Side-chain replacements in a nanobody directed at RelE

The target is the addiction module toxin RelE from Candidatus Yonathbacteria.

Target sequence: MYELAFAKSFRTSIKRLSQSKDSRIISARLEVVVESIRQRKTIDRKYKDHALRGEYLGYRECHIKPDVLLLYEVDEQMLLVTLVNIGSHSELFGS

Starting nanobody, numbered sequentially along the chain: QVQLQESGGGLVQPGGSLRLSCAASGFTESILYYRWYRQAPGEEREFVAFIDVDDDTTNYADSVKGRFTISRDNGKNTLYLQMNSLKPEDTAVYFCVATTVLFTTSWGQGTQVTVSS

Co-folded model of the target and the binder:
């Protein structure tokens, strides 16, 4: 299994999302996705998990829901997954 | 997968003090907030105190403000409630509560505080 780390940006964003009307749906889906990642299991296709390219090479994203994206990275040598951020495309990538 | 264990409860006279402790274990790095709640016999659970893990912002119920202090031990996953100037109406089971990054909530088993002459 992977160890989990939570970046400061992720912690800030998740506190904001906890106040949203969709917080229950986000929580339920995030729990499923994070557990799949932690156990080194395939993430369900509906979450559209994929590697990023270009200036975000080394990161992955998945879609918790439309316009709520989870940004994360995997260190296979340390067996560590860092949840980097969560939010809309513009919040994560700047417009 | 956060576990919480309270300790430090007991019997104390009015005007006395107690310090409750709560040891957190499991995925403690996922914790965003801690709270203390209490429940008197025949009553609903009542909010007592709150702390944000990242910036130590605190909040208190009006009934305990100025008498109780919530705090954390840096580097150890231990939450505290310092209770001063205790009154009979503070008699309750006190619960430690943690909220995680997944918005899940974990409760301890509680510790009894009794304030009586």
């Amino acid at each position: 299994m992977y160890e989990l780390a939570f970046a400061k940006s992720f912690r800030t964003s998740i506190k904001r999302l906890s106040q949203s009307k969709d917080s229950r749906i986000i929580s339920a889906r995030l729990e499923v996705v994070v557990e799949s990642i932690r156990q080194r299991k395939t993430i369900d296709r509906k979450y559209k998990d994929h590697a990023l390219r270009g200036e975000y090479l080394g990161y992955r994203e998945c879609h918790i829901k439309p316009d709520v994206l989870l940004l994360y990275e995997v260190d296979e040598q340390m067996l560590l997954v860092t949840l980097v951020n969560i939010g809309s495309h513009s919040e994560l990538f700047g417009s | 997968q956060v576990q919480l264990q309270e300790s430090g409860g007991g019997l104390v006279q009015p005007g006395g003090s107690l310090r409750l402790s709560c040891a957190a274990s499991g995925f403690t790095e996922s914790i965003l907030y801690y709270r203390w709640y209490r429940q008197a016999p025949g009553e609903e659970r009542e909010f007592v105190a709150f702390i944000d893990v990242d910036d130590d912002t605190t909040n208190y119920a009006d009934s305990v403000k100025g008498r109780f202090t919530i705090s954390r031990d840096n580097g150890k996953n231990t939450l505290y409630l310092q209770m001063n100037s205790l009154k009979p109406e503070d008699t309750a089971v006190y619960f430690c509560v943690a909220t995680t990054v997944l918005f899940t909530t974990s409760w301890g088993q509680g510790t009894q505080v009794t304030v009586s002459s």

All structures and outcomes described here are computational predictions, and none has been tested experimentally.

Round 1. The replacement L102→F alters a CDR3 leucine that lies against target L30 and E31 and makes a backbone hydrogen bond to target S27. Predicted affinity increases, and the variant becomes the baseline. F102 lacks that hydrogen bond here but keeps the packing and reaches target V34. An aromatic ring probably covers this stretch of helix better than leucine does.

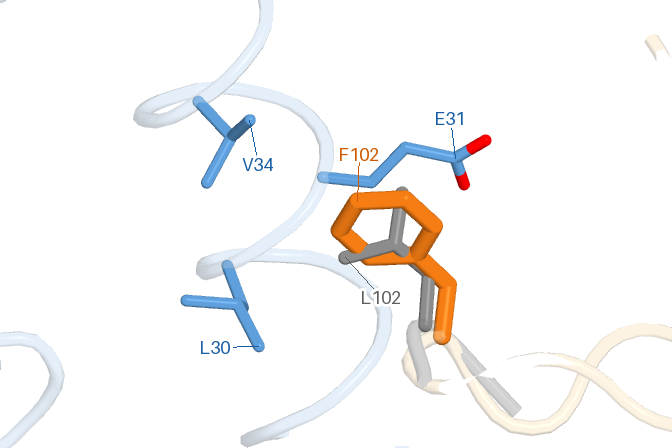
L102→F beside target L30, E31 and V34, with the old side chain gray, the new one orange and target residues blue. Here and below, any dashes link polar atoms that lie close in one sampled model; the discussion ignores those that don't recur across predictions.

Round 2. F27→T and Y33→F in CDR1 accompany V53→K in CDR2. F27 rests on target L4 and F6, Y33 meets target K15, and V53 grazes target R11. The modelled interface is about as good as before, and the baseline stands. F33 retains its packing and K53 remains marginal, while T27 loses steady contact, suggesting that the ring at binder position 27 is not essential.

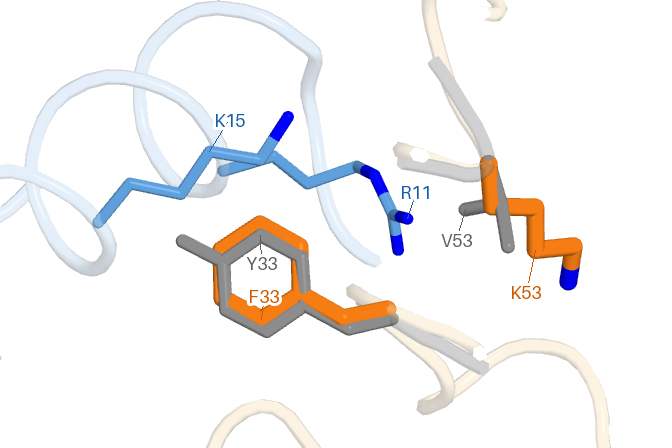
Y33→F and V53→K with target R11 and K15.

Round 3. F27→Y, S30→V and L32→E in CDR1 are combined with F103→Y in CDR3. The CDR1 residues together cover target L4, F6, I14 and K15, while F103 sits among target I14, S18, S23 and S27. Predicted affinity decreases sharply, and the variant is dropped. No reliable binding pose emerges. Placing a charged glutamate beside nonpolar target I14 could be costly, but its effect is not isolated.

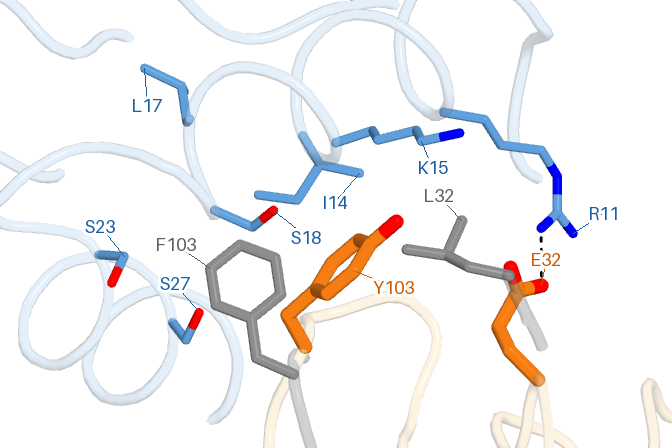
F103→Y and L32→E with target residues including I14, K15 and S18.

Round 4. L32→F, Y33→E, D52→P and V53→R span CDR1 and CDR2. L32 touches target I14 and K15, Y33 leans on that lysine, D52 forms a salt bridge with it, and V53 brushes target R11. The modelled interface deteriorates greatly, so the baseline is kept. F32 touches only target K15, E33 and P52 make no lasting contact, and R53 brings positive charge near target R11. Binder D54 also loses its bridge to target K15, and binder S30 leaves target F6. Disrupted charge pairing is a likely cause.

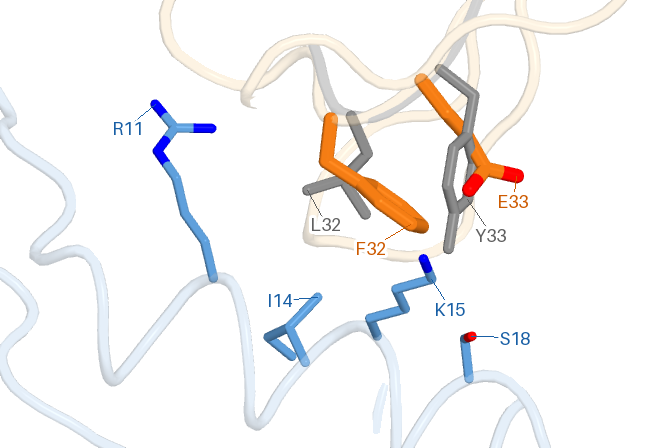
L32→F and Y33→E with target R11, I14, K15 and S18.

Round 5. T104→V exchanges a hydroxyl for a methyl group on a CDR3 residue that just reaches target E31. Predicted affinity is essentially unchanged, and threonine stays. V104 has no persistent contact, as suits a peripheral position.

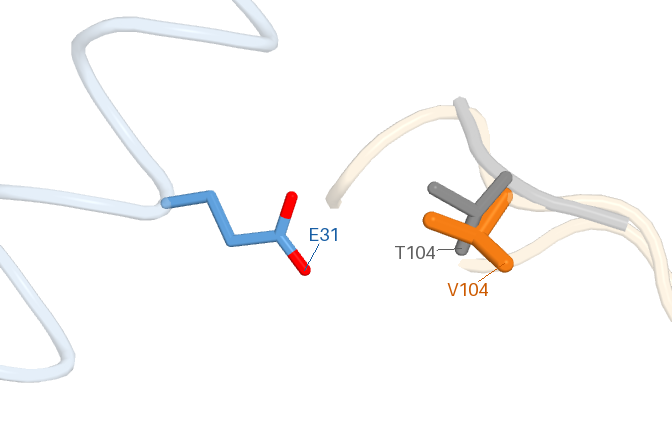
T104→V with target E31.

Round 6. Y33→W joins V101→I, F102→L and T105→D in CDR3. Y33 contacts target K15, V101 target F6, F10 and I14, and F102 target L30, E31 and V34; T105 has no regular partner. Overall the modelled interface holds level, and nothing is carried forward. W33 still meets the lysine and D105 stays unengaged. I101 loses target I14, while L102 gives up target V34 and recovers the backbone bond to target S27. Since leucine was less favorable in round 1, the other replacements may offset its return.

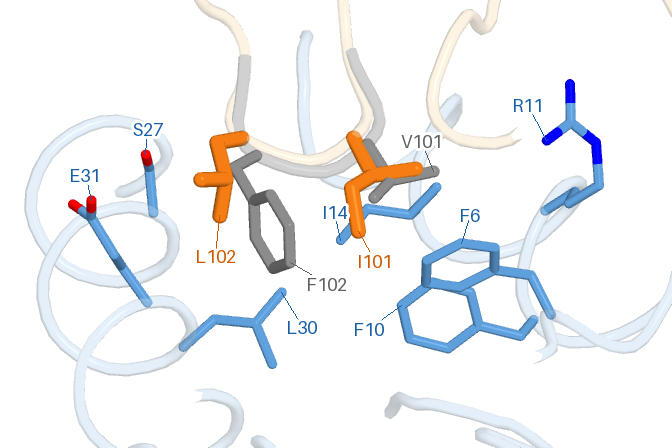
V101→I and F102→L with target residues including F6, F10, L30 and E31.

Round 7. Each loop receives a replacement: E29→N, D54→W and V101→T. E29 touches target F6 and has a backbone hydrogen bond to target R11, D54 pairs with target R11 and K15, and V101 covers target F6, F10 and I14. Predicted affinity decreases steeply, leaving the baseline in place. The binder cannot be positioned with confidence. Removing an acid from the basic patch and bringing a hydroxyl to the nonpolar patch may both contribute.

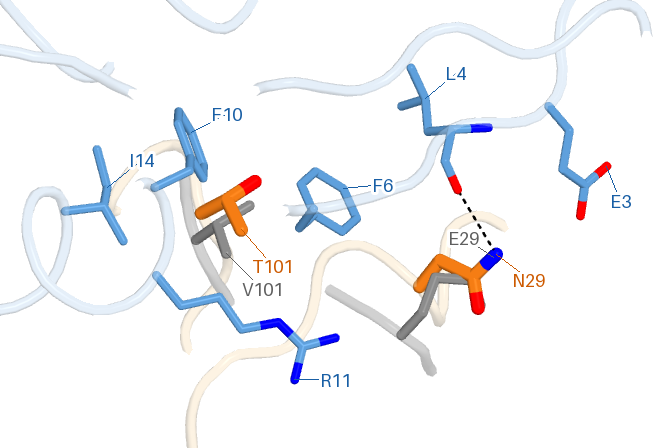
V101→T and E29→N with target residues including F6, F10, R11 and I14.

Round 8. D54→E lengthens the acid paired with target R11 and K15, F102→I removes the ring on target L30, E31 and V34, and F103→Y adds a hydroxyl near target I14 and S18. The modelled interface deteriorates severely, and the set is discarded. The pose is too uncertain for contacts to explain why these fairly conservative replacements cost so much together.

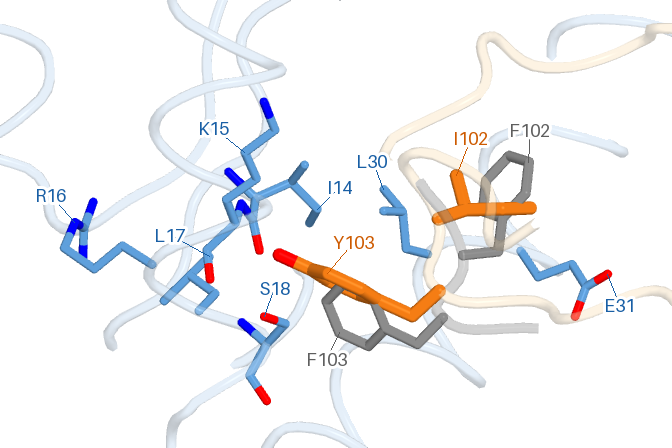
F103→Y and F102→I, laid onto the earlier design's pose, with target residues including I14, S18, L30 and E31.

Round 9. Y33→W, V101→I and F103→Y enlarge the residues facing, respectively, target K15, the target patch of F6, F10 and I14, and the target site of I14, S18, S23 and S27. The modelled interface improves, and all three enter the baseline. Y103 keeps its packing and hydrogen-bonds to the target backbone at I14 and S18, while W33 extends to target S18. I101 loses target I14, and binder S30 loosens from target F6. The new hydrogen bonds plausibly help, but no replacement is isolated, and Y103 did not rescue the combinations in rounds 3 and 8.

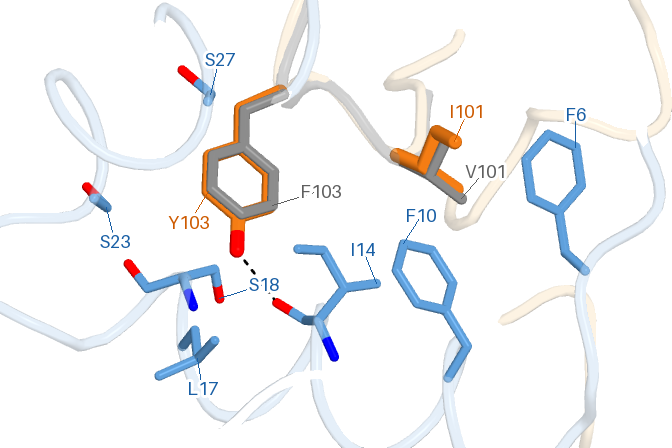
F103→Y and V101→I with target residues including F6, F10, I14 and S18.

Round 10. T104→S trims a CDR3 residue that now has no stable contact with the target. There is no appreciable change in predicted affinity, and the baseline is retained. S104 is equally unengaged, which agrees with the tolerance for valine here.

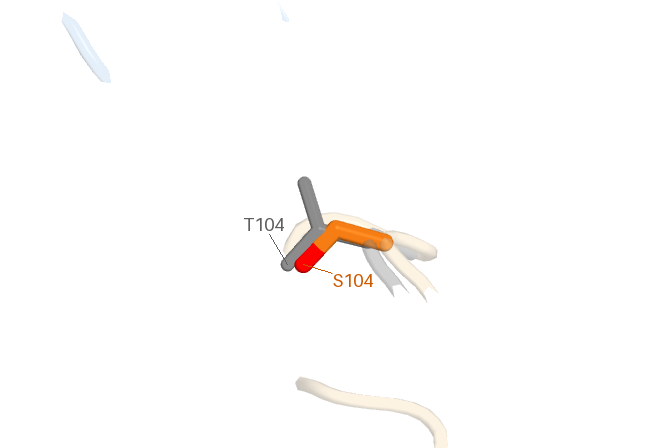
T104→S, with no target residue near enough to be drawn.

Round 11. T28→I and D56→G alter loop residues without steady partners, alongside F102→L and Y103→F. In this baseline F102 covers target L30, E31 and V34 and has a backbone bond to target S27, while Y103 bonds to target I14 and S18. Predicted affinity decreases, and none is kept. L102 loses target V34, and F103 gains target L17 but forfeits its hydrogen bonds. I28 and G56 remain unengaged, so the CDR3 reversions are the likelier cause.

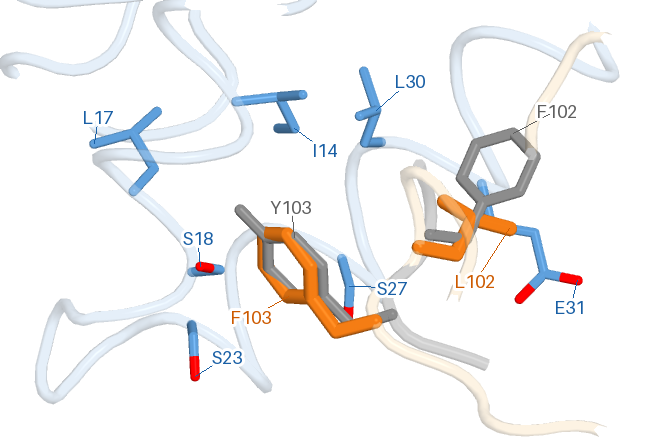
Y103→F and F102→L with target residues including I14, L17, S18 and L30.

Round 12. F27→N and S30→F in CDR1 come with D52→N and D54→R in CDR2. F27 lies on target L4 and F6, S30 skims target F6 and R11, and both aspartates pair with target K15, D54 also with target R11. The modelled interface deteriorates markedly, and the baseline stands. The binder shifts: N27 bonds to target E35, F30 meets target L4, and binder E29 and I31 lose their backbone bonds to target R11. N52 has no partner and R54 lies near that arginine, so repulsion probably replaces attraction.

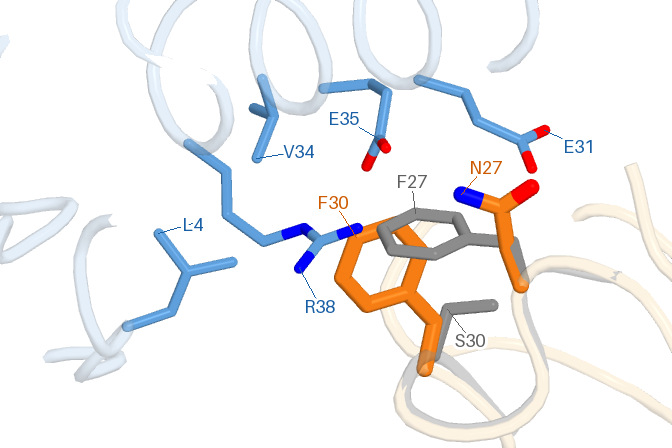
S30→F and F27→N, with the old binder laid onto the new pose, beside target L4, E31, V34, E35 and R38.

Round 13. L32→G, W33→Y and I101→V shrink three side chains. L32 contacts target I14 and K15, W33 target K15 and S18, and I101 target F6 and F10. A large decrease in predicted affinity follows, and the variant is set aside. In an altered pose, G32 and Y33 disengage, V101 keeps only target F6, and the backbone bonds to target R11 disappear. Because earlier baselines accommodated Y33 and V101, suspicion falls on glycine, which removes packing and may loosen CDR1.

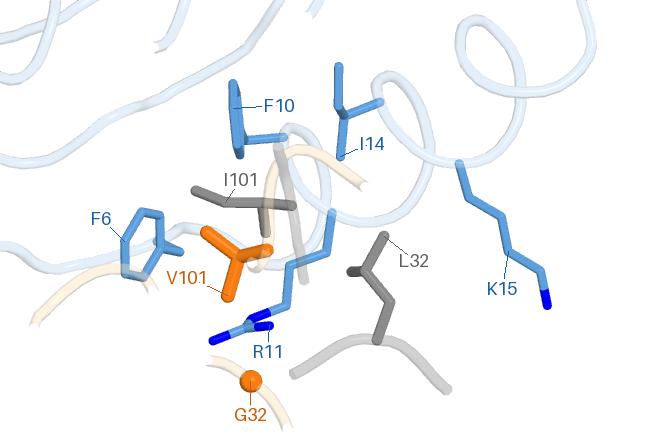
I101→V and L32→G with target F6, F10, R11, I14 and K15.

Round 14. S30→T, D52→I, D54→F and F102→H affect a light contact with target F6 and R11, the salt bridges to target R11 and K15, and the ring on target L30, E31 and V34. The modelled interface deteriorates greatly, and the baseline is unchanged. No dependable pose is found. Leaving the basic patch without either acid is a plausible reason, though the more polar ring may also matter.

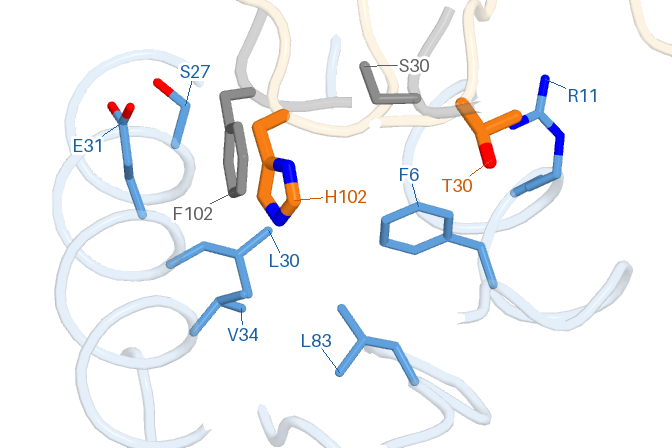
F102→H and S30→T, laid onto the earlier design's pose, with target residues including F6, R11, L30 and E31.

Round 15. Y34→M, D56→G and T99→E change residues without lasting target contacts, one in each loop, while F102→Y modifies the ring on target L30, E31 and V34. Predicted affinity increases, and all four join the baseline. M34, G56 and E99 remain unengaged. Y102 keeps target L30 and E31 and the backbone bond to target S27, but loses target V34, so that contact appears dispensable. The contacts do not explain the gain.

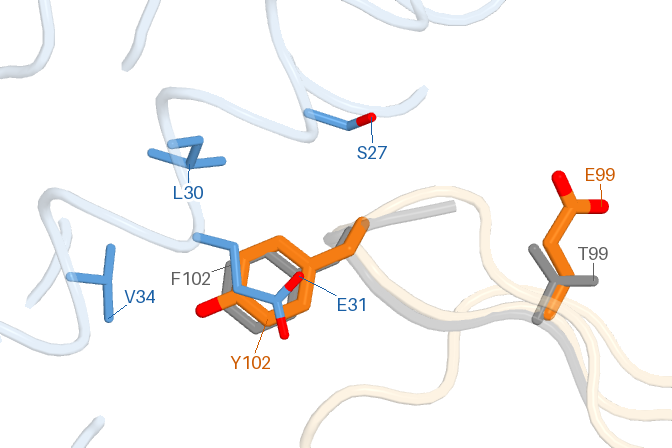
F102→Y and T99→E with target S27, L30, E31 and V34.

Round 16. I31→N puts a polar side chain on a CDR1 residue that makes a backbone hydrogen bond to target R11. Predicted affinity decreases sharply, and isoleucine is retained. N31 has no stable contact, and binder F27 leaves target L4 and F6. The isoleucine side chain may therefore hold the loop in a shape that fits the target.

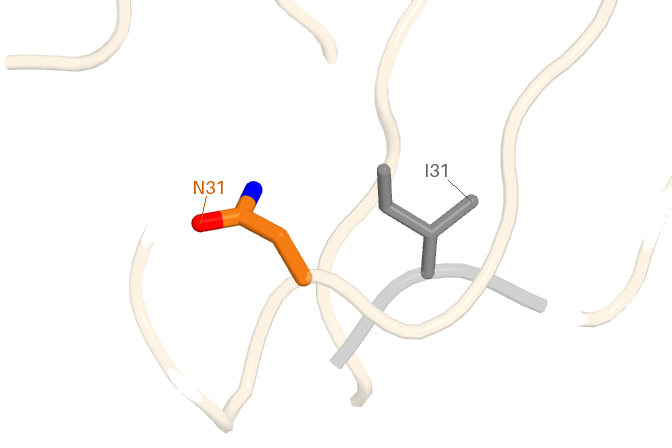
I31→N, with no target residue near enough to be drawn.

Round 17. W33→Y, Y102→L and Y103→F restore starting residues, and T100→S alters an unengaged CDR3 position. W33 touches target K15 and S18, Y102 lies on target L30 and E31, and Y103 bonds to target I14 and S18. The modelled interface deteriorates severely, so the baseline stays. Y33 loses target S18, F103 lacks the hydrogen bonds, and binder D54 no longer rests against target R11. L102 keeps the same partners and S100 has none. Several modest losses may be adding up.

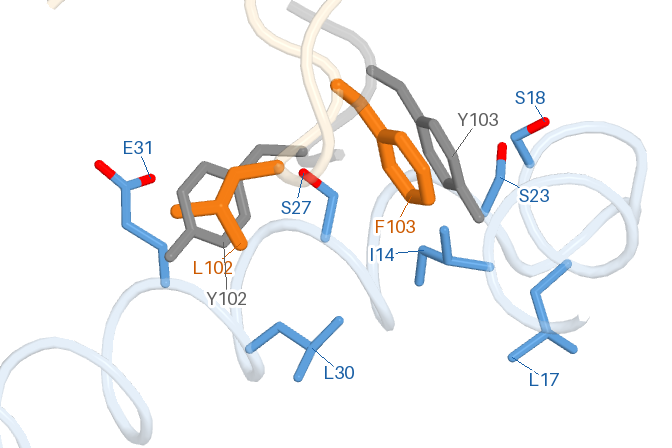
Y103→F and Y102→L with target residues including I14, S18, L30 and E31.

Round 18. Y103→H replaces the ring that sits among target I14, S18, S23 and S27 and bonds to the backbone of the first two. Predicted affinity decreases, and tyrosine remains. H103 keeps only a hydrogen bond to the backbone of target I14 and packing against target S18. The smaller ring probably fills the site less completely.

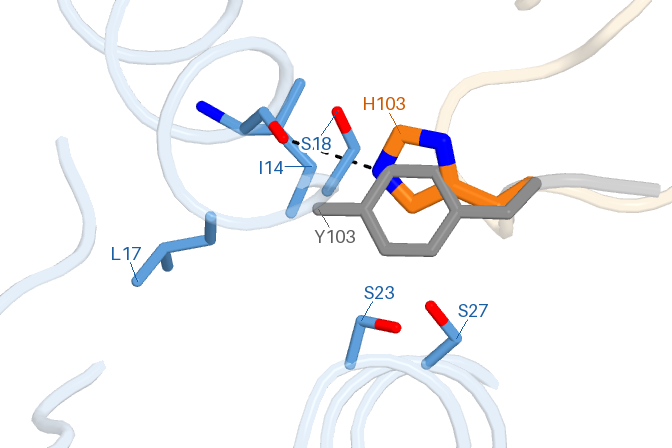
Y103→H with target I14, L17, S18, S23 and S27.

The best design is the baseline established in round 15, which differs from the start by Y33→W, Y34→M, D56→G, T99→E, V101→I, L102→Y and F103→Y. Its interface is modelled with confidence, and its predicted affinity is far higher than that of the starting nanobody.

Final sequence: QVQLQESGGGLVQPGGSLRLSCAASGFTESILWMRWYRQAPGEEREFVAFIDVDDGTTNYADSVKGRFTISRDNGKNTLYLQMNSLKPEDTAVYFCVAETIYYTTSWGQGTQVTVSS

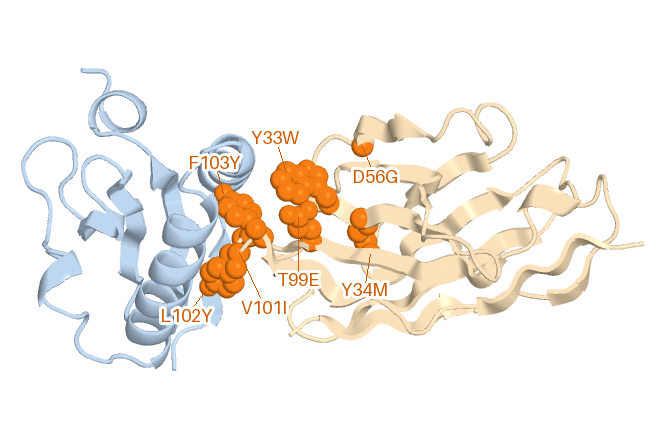
The final complex, with the target pale blue, the binder pale orange and side chains that differ from the start as orange spheres.

The predictions favor a binder that combines charge pairing with nonpolar and aromatic packing. In CDR2, they favor aspartates at positions 52 and 54, facing target K15 and R11. Every variant that changes either fares much worse, although always in company with other replacements. In CDR1, they favor isoleucine at 31, apparently to support a loop that bonds to target R11, leucine at 32 against target I14 and K15, and an aromatic residue at 33 over that lysine.

In CDR3, the favored pattern is a branched nonpolar residue at 101 against target F6 and F10, phenylalanine or tyrosine at 102 along target L30 and E31, and tyrosine at 103, which both fills its site and reaches the target backbone. Binder position 104 tolerates the small residues tried, and the separate value of binder M34, G56 and E99 is unresolved. The predictions argue against asparagine at binder position 31 and histidine at 103 and, less directly, against glycine or an acid at 32 and neutral or positive residues in place of the aspartates at 52 and 54.